Side-chain variants of a minibinder against a bacterial DUF2188 domain-containing protein

Target sequence, possibly a single domain of the protein: MANDRNVWVVGSKDGWKVKREGASRASSAHRTQAEAWTEARKLAQQSRGEAFLQGLDGRIRERNSFGNDPHSRRG

Starting binder, 72 residues: SLKREIRETKRILKEYKIELRDTKAEIKRKSAKGPKGFSKEDRKSYNRVVIRLKDLIEEYKEKLAALEKEAQ

Here is the predicted structure of the unmutated complex.
Amino acid sequence: MANDRNVWVVGSKDGWKVKREGASRASSAHRTQAEAWTEARKLAQQSRGEAFLQGLDGRIRERNSFGNDPHSRRG
Amino acid sequence: SLKREIRETKRILKEYKIELRDTKAEIKRKSAKGPKGFSKEDRKSYNRVVIRLKDLIEEYKEKLAALEKEAQ
């Protein structure tokens, strides 16, 4: 279920958090959605996973996949 | 409840409007630094977020209008 190669942007009252799937702590926090999304895509690209942008209502609004590596595992 | 749903919709709408304003300001600041300070790829990503925020604002305006009409 949890795949630590995947990265999520989630909203909060104080901004946007970037966290790896399954992690207990956010990797970073950002004032704007755009800044958080840029960081999340960078991290997901480095891990060859996926980046997910979750809207303030909890729905997934954007998704980018960077994992076409045949040697990668998917959770 | 309908009243709680209206309050939450207003809150989210306000937050997206603020986010759009701040994102546009960030784009302006980054653009002033020239191409080295704001790559074409990053500019495209930021512009996509602006489009998304505009779409979300319209979506929530429509939702709020429908909820308020229902509450009449």

The site combined a target helix (Gln33, Ala34, Glu35, Trp37, Thr38, Arg41), strand residues Trp16, Arg61 and Glu62, and loops around Thr32 and Leu56. In the starting design, the binder's first helix lay against target Leu56, Trp16, Thr32 and Gln33, while its second ran past target Ala34, Glu62, Arg61 and Asp57. All structures and effects were computed, and none was measured by experiment.

1. Glutamine in place of binder Glu19 — predicted call: no difference. This first-helix glutamate hydrogen-bonded to target Trp16 and the backbone of target Gln33. Glutamine kept both bonds and added one to the target Arg31 backbone, but stopped packing against Gln33. Elsewhere, binder Val49 gained contact with target Trp37. A neutral amide of the same length apparently served about as well as the acid, and the starting sequence remained the working design.

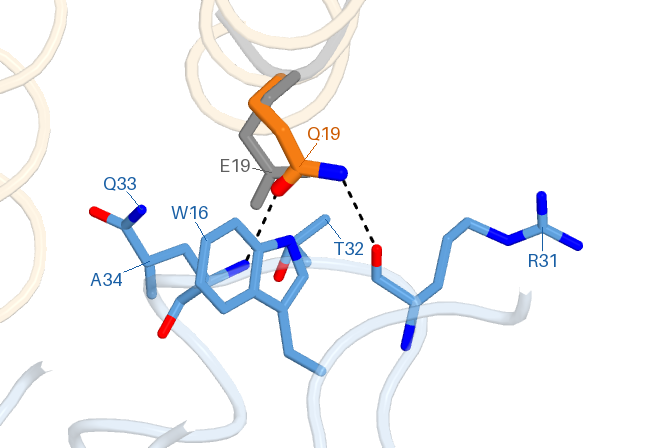
Binder Glu19 (old side chain, gray) and its glutamine replacement (new side chain, orange), with target Trp16, Arg31, Thr32 and Gln33 in blue. Each close-up shows one of several predicted models, with close polar atoms joined by dashes; a bond that most other predictions lack is treated as absent in the text.

2. The mutation was asparagine in place of binder Glu26, and predicted binding weakened relative to the working design. From the first helix, the glutamate had hydrogen-bonded to target Thr32 while lying near the negative charge of target Glu35. Asparagine would remove that repulsion, but may have been too short to keep the bond. The variant could not be placed reliably on the target, so this remained a guess, and Glu26 stayed.

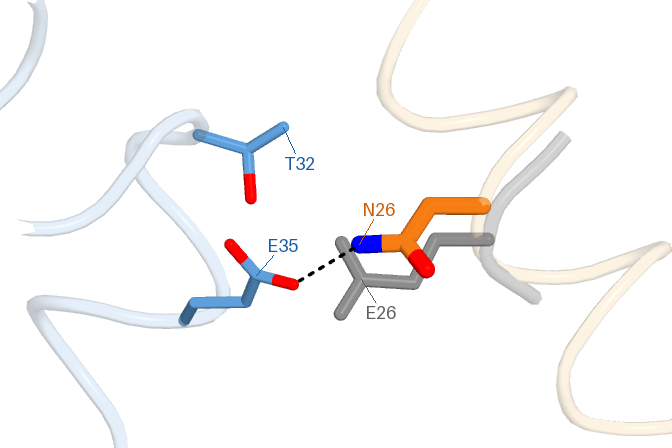
Asparagine in place of binder Glu26, beside target Thr32 and Glu35.

3. Glutamine in place of binder Val49 seemed to diminish predicted affinity. The valine, on the second helix, had rested against target Gln33 and Ala34. No dependable complex emerged with glutamine. A compact nonpolar side chain plausibly suited this close approach to the target helix better than a longer, polar one that needed hydrogen-bond partners. Valine was retained.

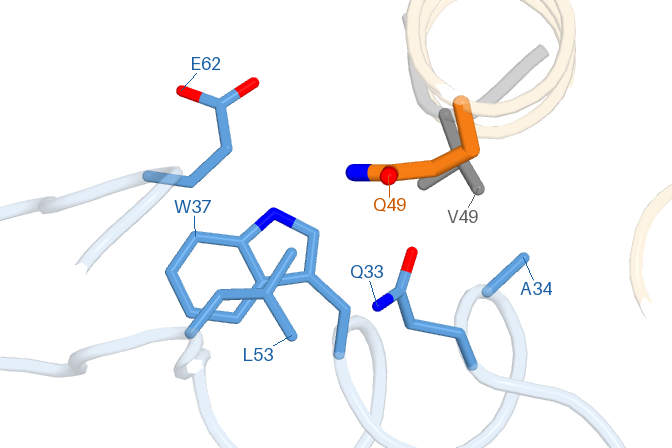
Glutamine in place of binder Val49, among target Gln33, Ala34, Trp37, Leu53 and Glu62.

4. Arginine in place of binder Tyr60 — computed call: worse. The second-helix tyrosine had formed a hydrogen bond with Asp57 in a target loop. Arginine could in principle pair with that aspartate, but the variant's position on the target was uncertain. Nearby target Arg59 and Arg61 may have made another positive charge unwelcome. The mutation was dropped.

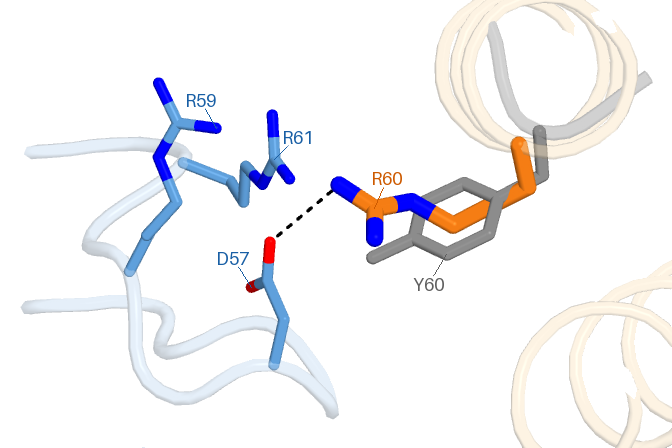
Arginine in place of binder Tyr60, with target Asp57, Arg59 and Arg61.

5. With isoleucine in place of binder Tyr46, modelled binding weakened relative to the working design. The tyrosine had reached from the second helix to lie against target Ala34, and the isoleucine design found no convincing binding arrangement. Hydrophobic character alone appeared insufficient, perhaps because a shorter, branched side chain could not cover the surface as a flat ring did. Tyr46 stayed.

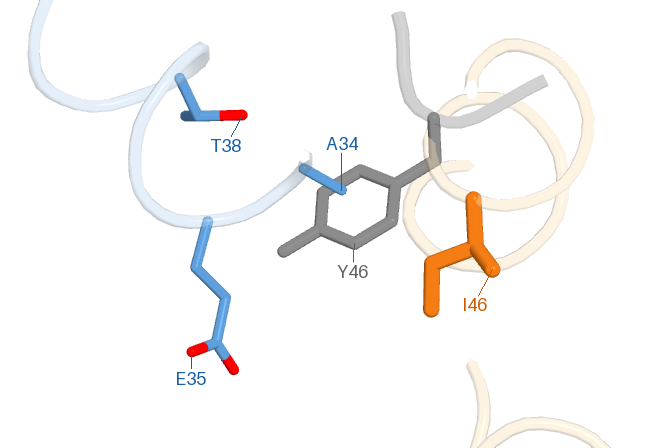
Isoleucine in place of binder Tyr46, facing target Ala34, Glu35 and Thr38.

6. Arginine in place of binder Glu59 seemed to leave predicted affinity intact. The second-helix glutamate had made salt bridges with target Arg59 and Arg61. The mutation removed them and set a positive charge near Arg61, which also lost its contact with binder Leu56. These changes did not explain the neutral outcome, although salt bridges exposed to water often contribute little net stability. The mutation was not carried forward.

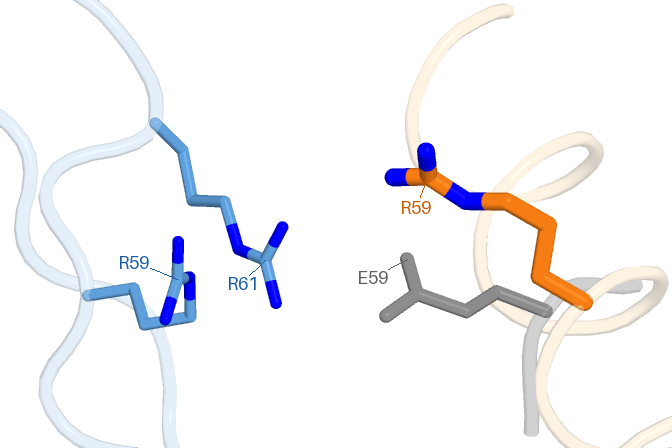
Arginine in place of binder Glu59, near target Arg59 and Arg61.

7. Glutamate in place of binder Arg52 — predicted call: better. The second-helix arginine had packed against target Arg61 and Glu62, hydrogen-bonded to the Arg61 backbone and formed a salt bridge with Glu62. Glutamate gave up all of this and sat near the like charge of Glu62, so the contacts did not account for the gain. A longer-range attraction to the target's nearby arginines was one possibility. Glu52 entered the working design.

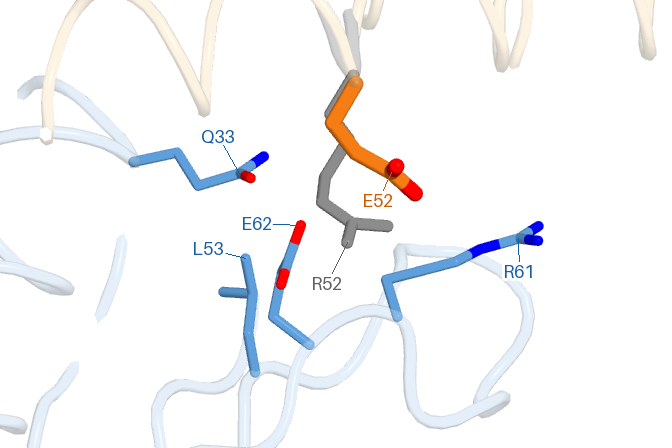
Glutamate in place of binder Arg52, with target Gln33, Leu53, Arg61 and Glu62.

8. The mutation was histidine in place of binder Glu19, and computed binding weakened relative to the working design. Glutamate had bonded to target Trp16 and the Gln33 backbone, whereas histidine yielded no trustworthy complex. Since glutamine had been tolerated in design 1, loss of charge was unlikely to be the whole cause. The rigid ring may have fitted poorly between those partners, and it was set aside.

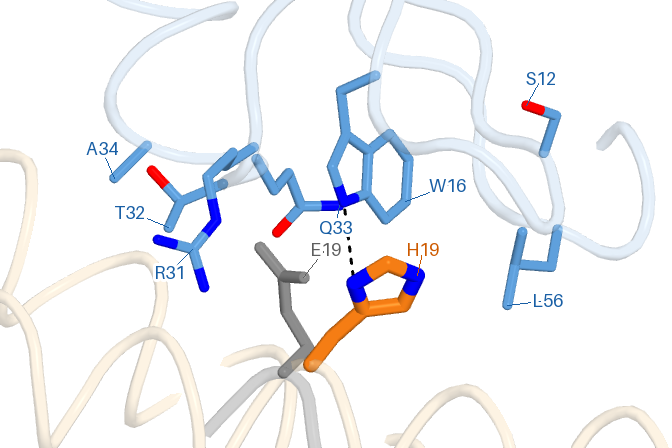
Histidine in place of binder Glu19, with surrounding target residues including Trp16, Thr32, Gln33 and Leu56.

9. Glutamate in place of binder Ala65 appeared to leave modelled affinity where it was. The position lay toward the end of the second helix, and neither side chain made lasting contact with the target. An added charge away from the interface presumably had little to act on. The working design kept alanine.

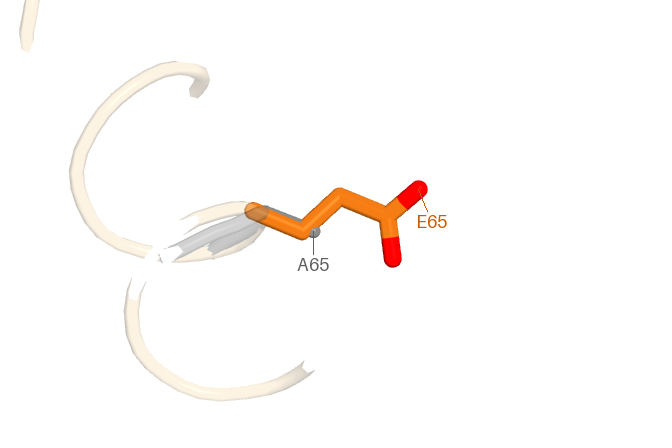
Glutamate in place of binder Ala65, with no target residue close enough to be drawn.

10. Phenylalanine in place of binder Glu15 — predicted call: far worse. Together with its first-helix neighbours Ile12 and Tyr16, the glutamate had packed around target Leu56. An aromatic ring can be a good partner for leucine, but this design had no well-defined placement on the target. The ring may have crowded a space that the slimmer, flexible glutamate could share. Glu15 was kept.

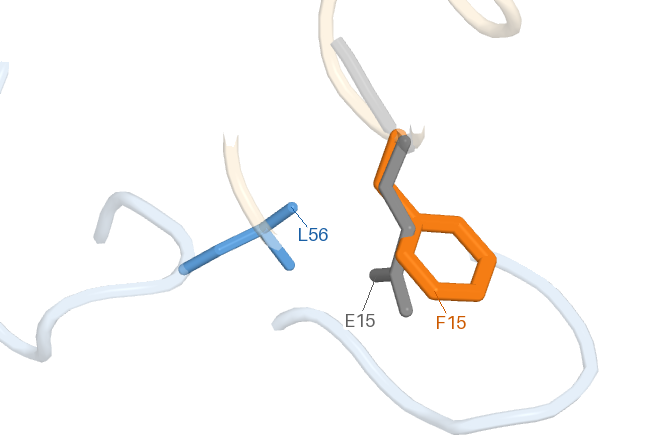
Phenylalanine in place of binder Glu15 beside target Leu56, with the variant laid onto the earlier design's pose.

11. With aspartate in place of binder Glu19, predicted binding improved greatly relative to the working design. The shorter acid preserved the hydrogen bonds to target Trp16 and the Gln33 backbone and added one to the Gln33 side chain. It no longer packed against target Trp16 or Thr32, but binder Tyr16 now touched Trp16. Aspartate probably held its carboxylate at the start of the target helix with less flexibility to lose, in a setting where free backbone NH groups welcome an acid. Asp19 joined Glu52 in the working design.

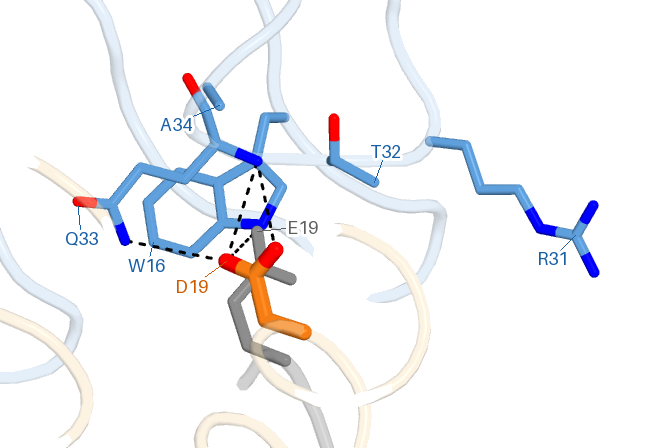
Aspartate in place of binder Glu19, with target Trp16, Arg31, Thr32, Gln33 and Ala34.

12. Lysine in place of binder Tyr46 seemed to diminish computed affinity sharply. The mutation removed the ring that had covered target Ala34, and the resulting complex was too uncertain to interpret. Any attraction to neighbouring target Glu35 evidently failed to compensate. As with isoleucine, the loss of a broad packing face was a likely cause, and tyrosine remained.

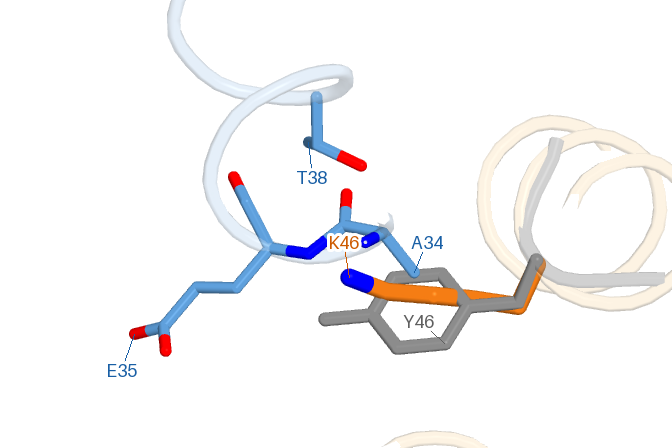
Lysine in place of binder Tyr46, overlaid on the earlier design's pose near target Ala34, Glu35 and Thr38.

13. Lysine in place of binder Leu53 — modelled call: better. The second-helix leucine had only grazed target Gln33, whereas lysine hydrogen-bonded to it. Binder Asp19 gave up its packing and side-chain bond with Gln33 but held on to the backbone, and binder Tyr16 lost contact with target Trp16. A long hydrogen-bond donor apparently suited the glutamine's amide well enough to outweigh those losses. Lys53 was carried forward.

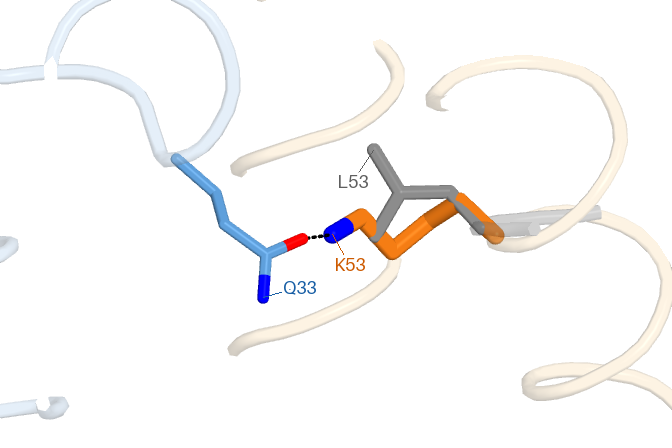
Lysine in place of binder Leu53, next to target Gln33.

14. The mutation was glutamine in place of binder Asp19, and predicted binding weakened greatly relative to the working design. The binder adopted a different pose, in which Gln19 bonded to target Gln54 instead of Trp16 and the Gln33 backbone. Glutamine had matched glutamate in design 1, but here it replaced the much more favorable aspartate, in a binder also changed at positions 52 and 53. Both results fitted a preference for the short acid, which was retained.

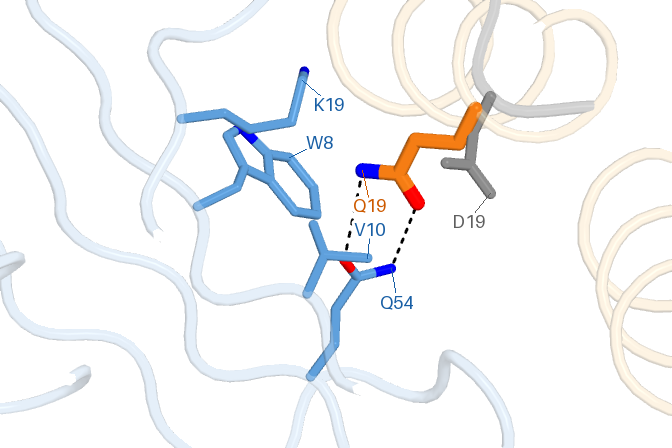
Glutamine in place of binder Asp19, with the old binder laid onto the new pose beside target Trp8, Val10, Lys19 and Gln54.

15. Leucine in place of binder Tyr16 appeared to cut predicted affinity severely. The first-helix tyrosine had both packed against target Leu56 and hydrogen-bonded to its backbone. Leucine kept only the packing. This suggested that the hydroxyl helped fasten the binder to the target loop, although the mutation removed the ring as well and so did not separate their roles. Tyr16 stayed.

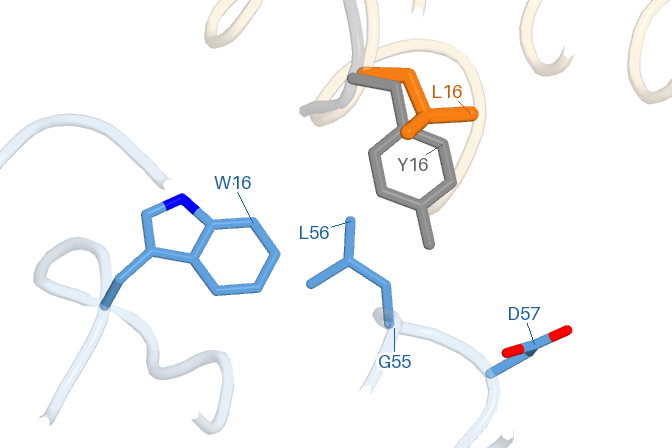
Leucine in place of binder Tyr16, with target Trp16, Gly55, Leu56 and Asp57.

16. Arginine in place of binder Tyr46 — computed call: far worse. Tyrosine had lain against target Ala34, while the arginine design gave no reliable binding geometry. Even a long side chain with a flat, charged tip did not stand in for it. Taken with isoleucine and lysine, this pointed to a need for tyrosine's shape, though no other aromatic residue was tried. The working design was unchanged.

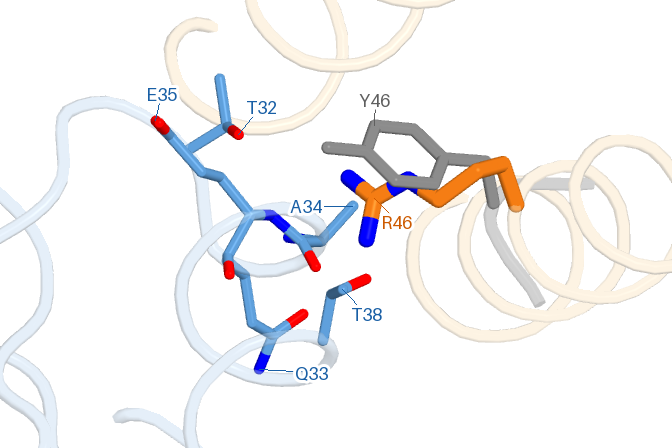
Arginine in place of binder Tyr46, superimposed on the earlier design's pose with target Thr32, Gln33, Ala34, Glu35 and Thr38.

17. With lysine in place of binder Arg48, predicted binding was essentially unchanged relative to the working design. Both side chains formed a salt bridge from the second helix to target Glu62. A positive charge on a long, flexible arm seemed sufficient, with no particular need for the guanidinium group. Arginine was left in place.

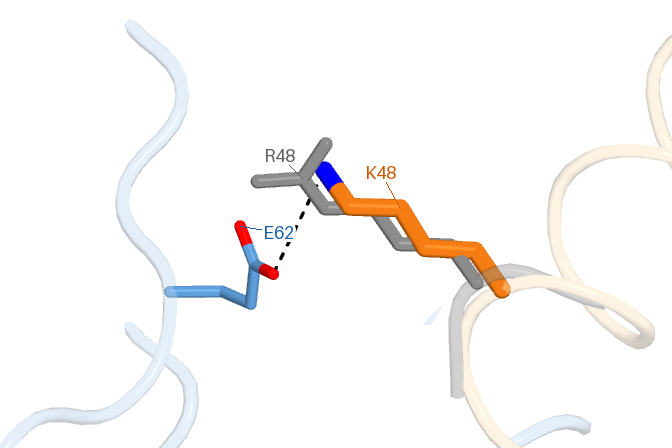
Lysine in place of binder Arg48, opposite target Glu62.

18. Alanine in place of binder Glu52 seemed to diminish modelled affinity greatly. The glutamate had shown only an apparently unfavorable closeness to target Glu62, yet the alanine design could not be positioned with any certainty. Again the contacts offered no explanation. The result did argue that design 7 had gained from more than the removal of arginine's bulk or charge, since alanine lacked both too. Glu52 was retained.

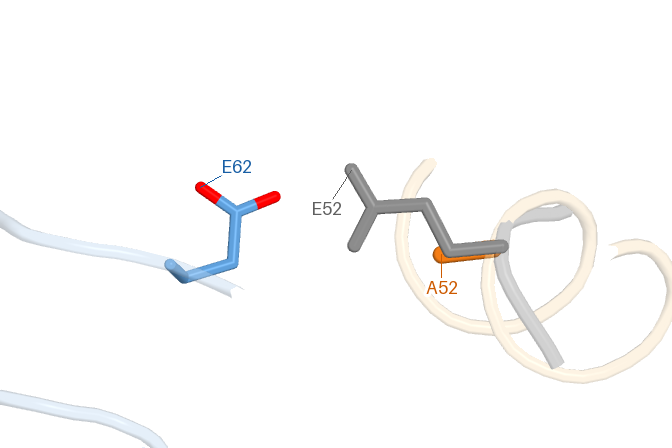
Alanine in place of binder Glu52 near target Glu62, with the variant laid onto the earlier design's pose.

The best design overall was design 13, which carried aspartate in place of Glu19, glutamate in place of Arg52 and lysine in place of Leu53. Its predicted binding was far better than that of the starting design, and its interface was modelled with confidence.

Final binder sequence: SLKREIRETKRILKEYKIDLRDTKAEIKRKSAKGPKGFSKEDRKSYNRVVIEKKDLIEEYKEKLAALEKEAQ

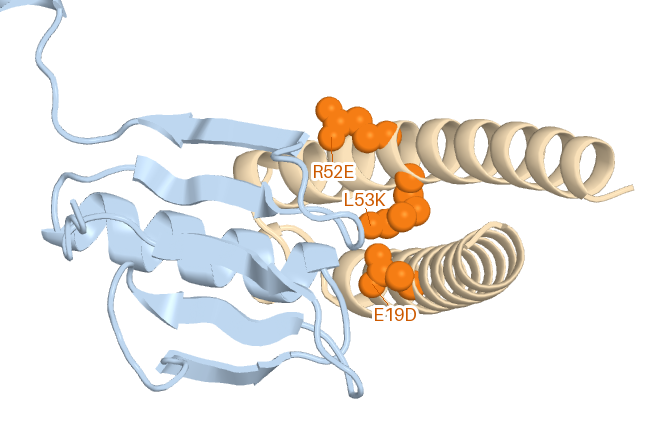
The whole final complex, with the target in pale blue, the binder in pale orange and the side chains that differ from the start as orange spheres.

On the binder's first helix, the predictions favored a short acid at position 19, bonded to target Trp16 and the Gln33 backbone. They also favored tyrosine at 16, which gripped both the side chain and the backbone of target Leu56, with Ile12 and Glu15 packed alongside. Glutamate at 26, bonded to target Thr32, was preferred to asparagine.

On the second helix, they favored tyrosine at 46 and a compact valine at 49 against target Ala34, lysine at 53 as a donor to target Gln33, and tyrosine at 60 for target Asp57. Either arginine or lysine at 48 served for target Glu62. Position 52 did best with glutamate, for reasons the contacts did not reveal. Binder Ser45 bonded to target Arg41 in the final model but was never varied, and the mutations at 59 and 65 made little difference.

The predictions argued against longer or ring-shaped side chains at binder position 19, phenylalanine at 15, glutamine at 49, alanine or arginine at 52, and giving up an interface tyrosine for an aliphatic or positively charged residue. Overall, they favored side chains of suitable length and shape around target Trp16, Gln33, Ala34 and Leu56, while simple pairing of opposite charges was a poor guide.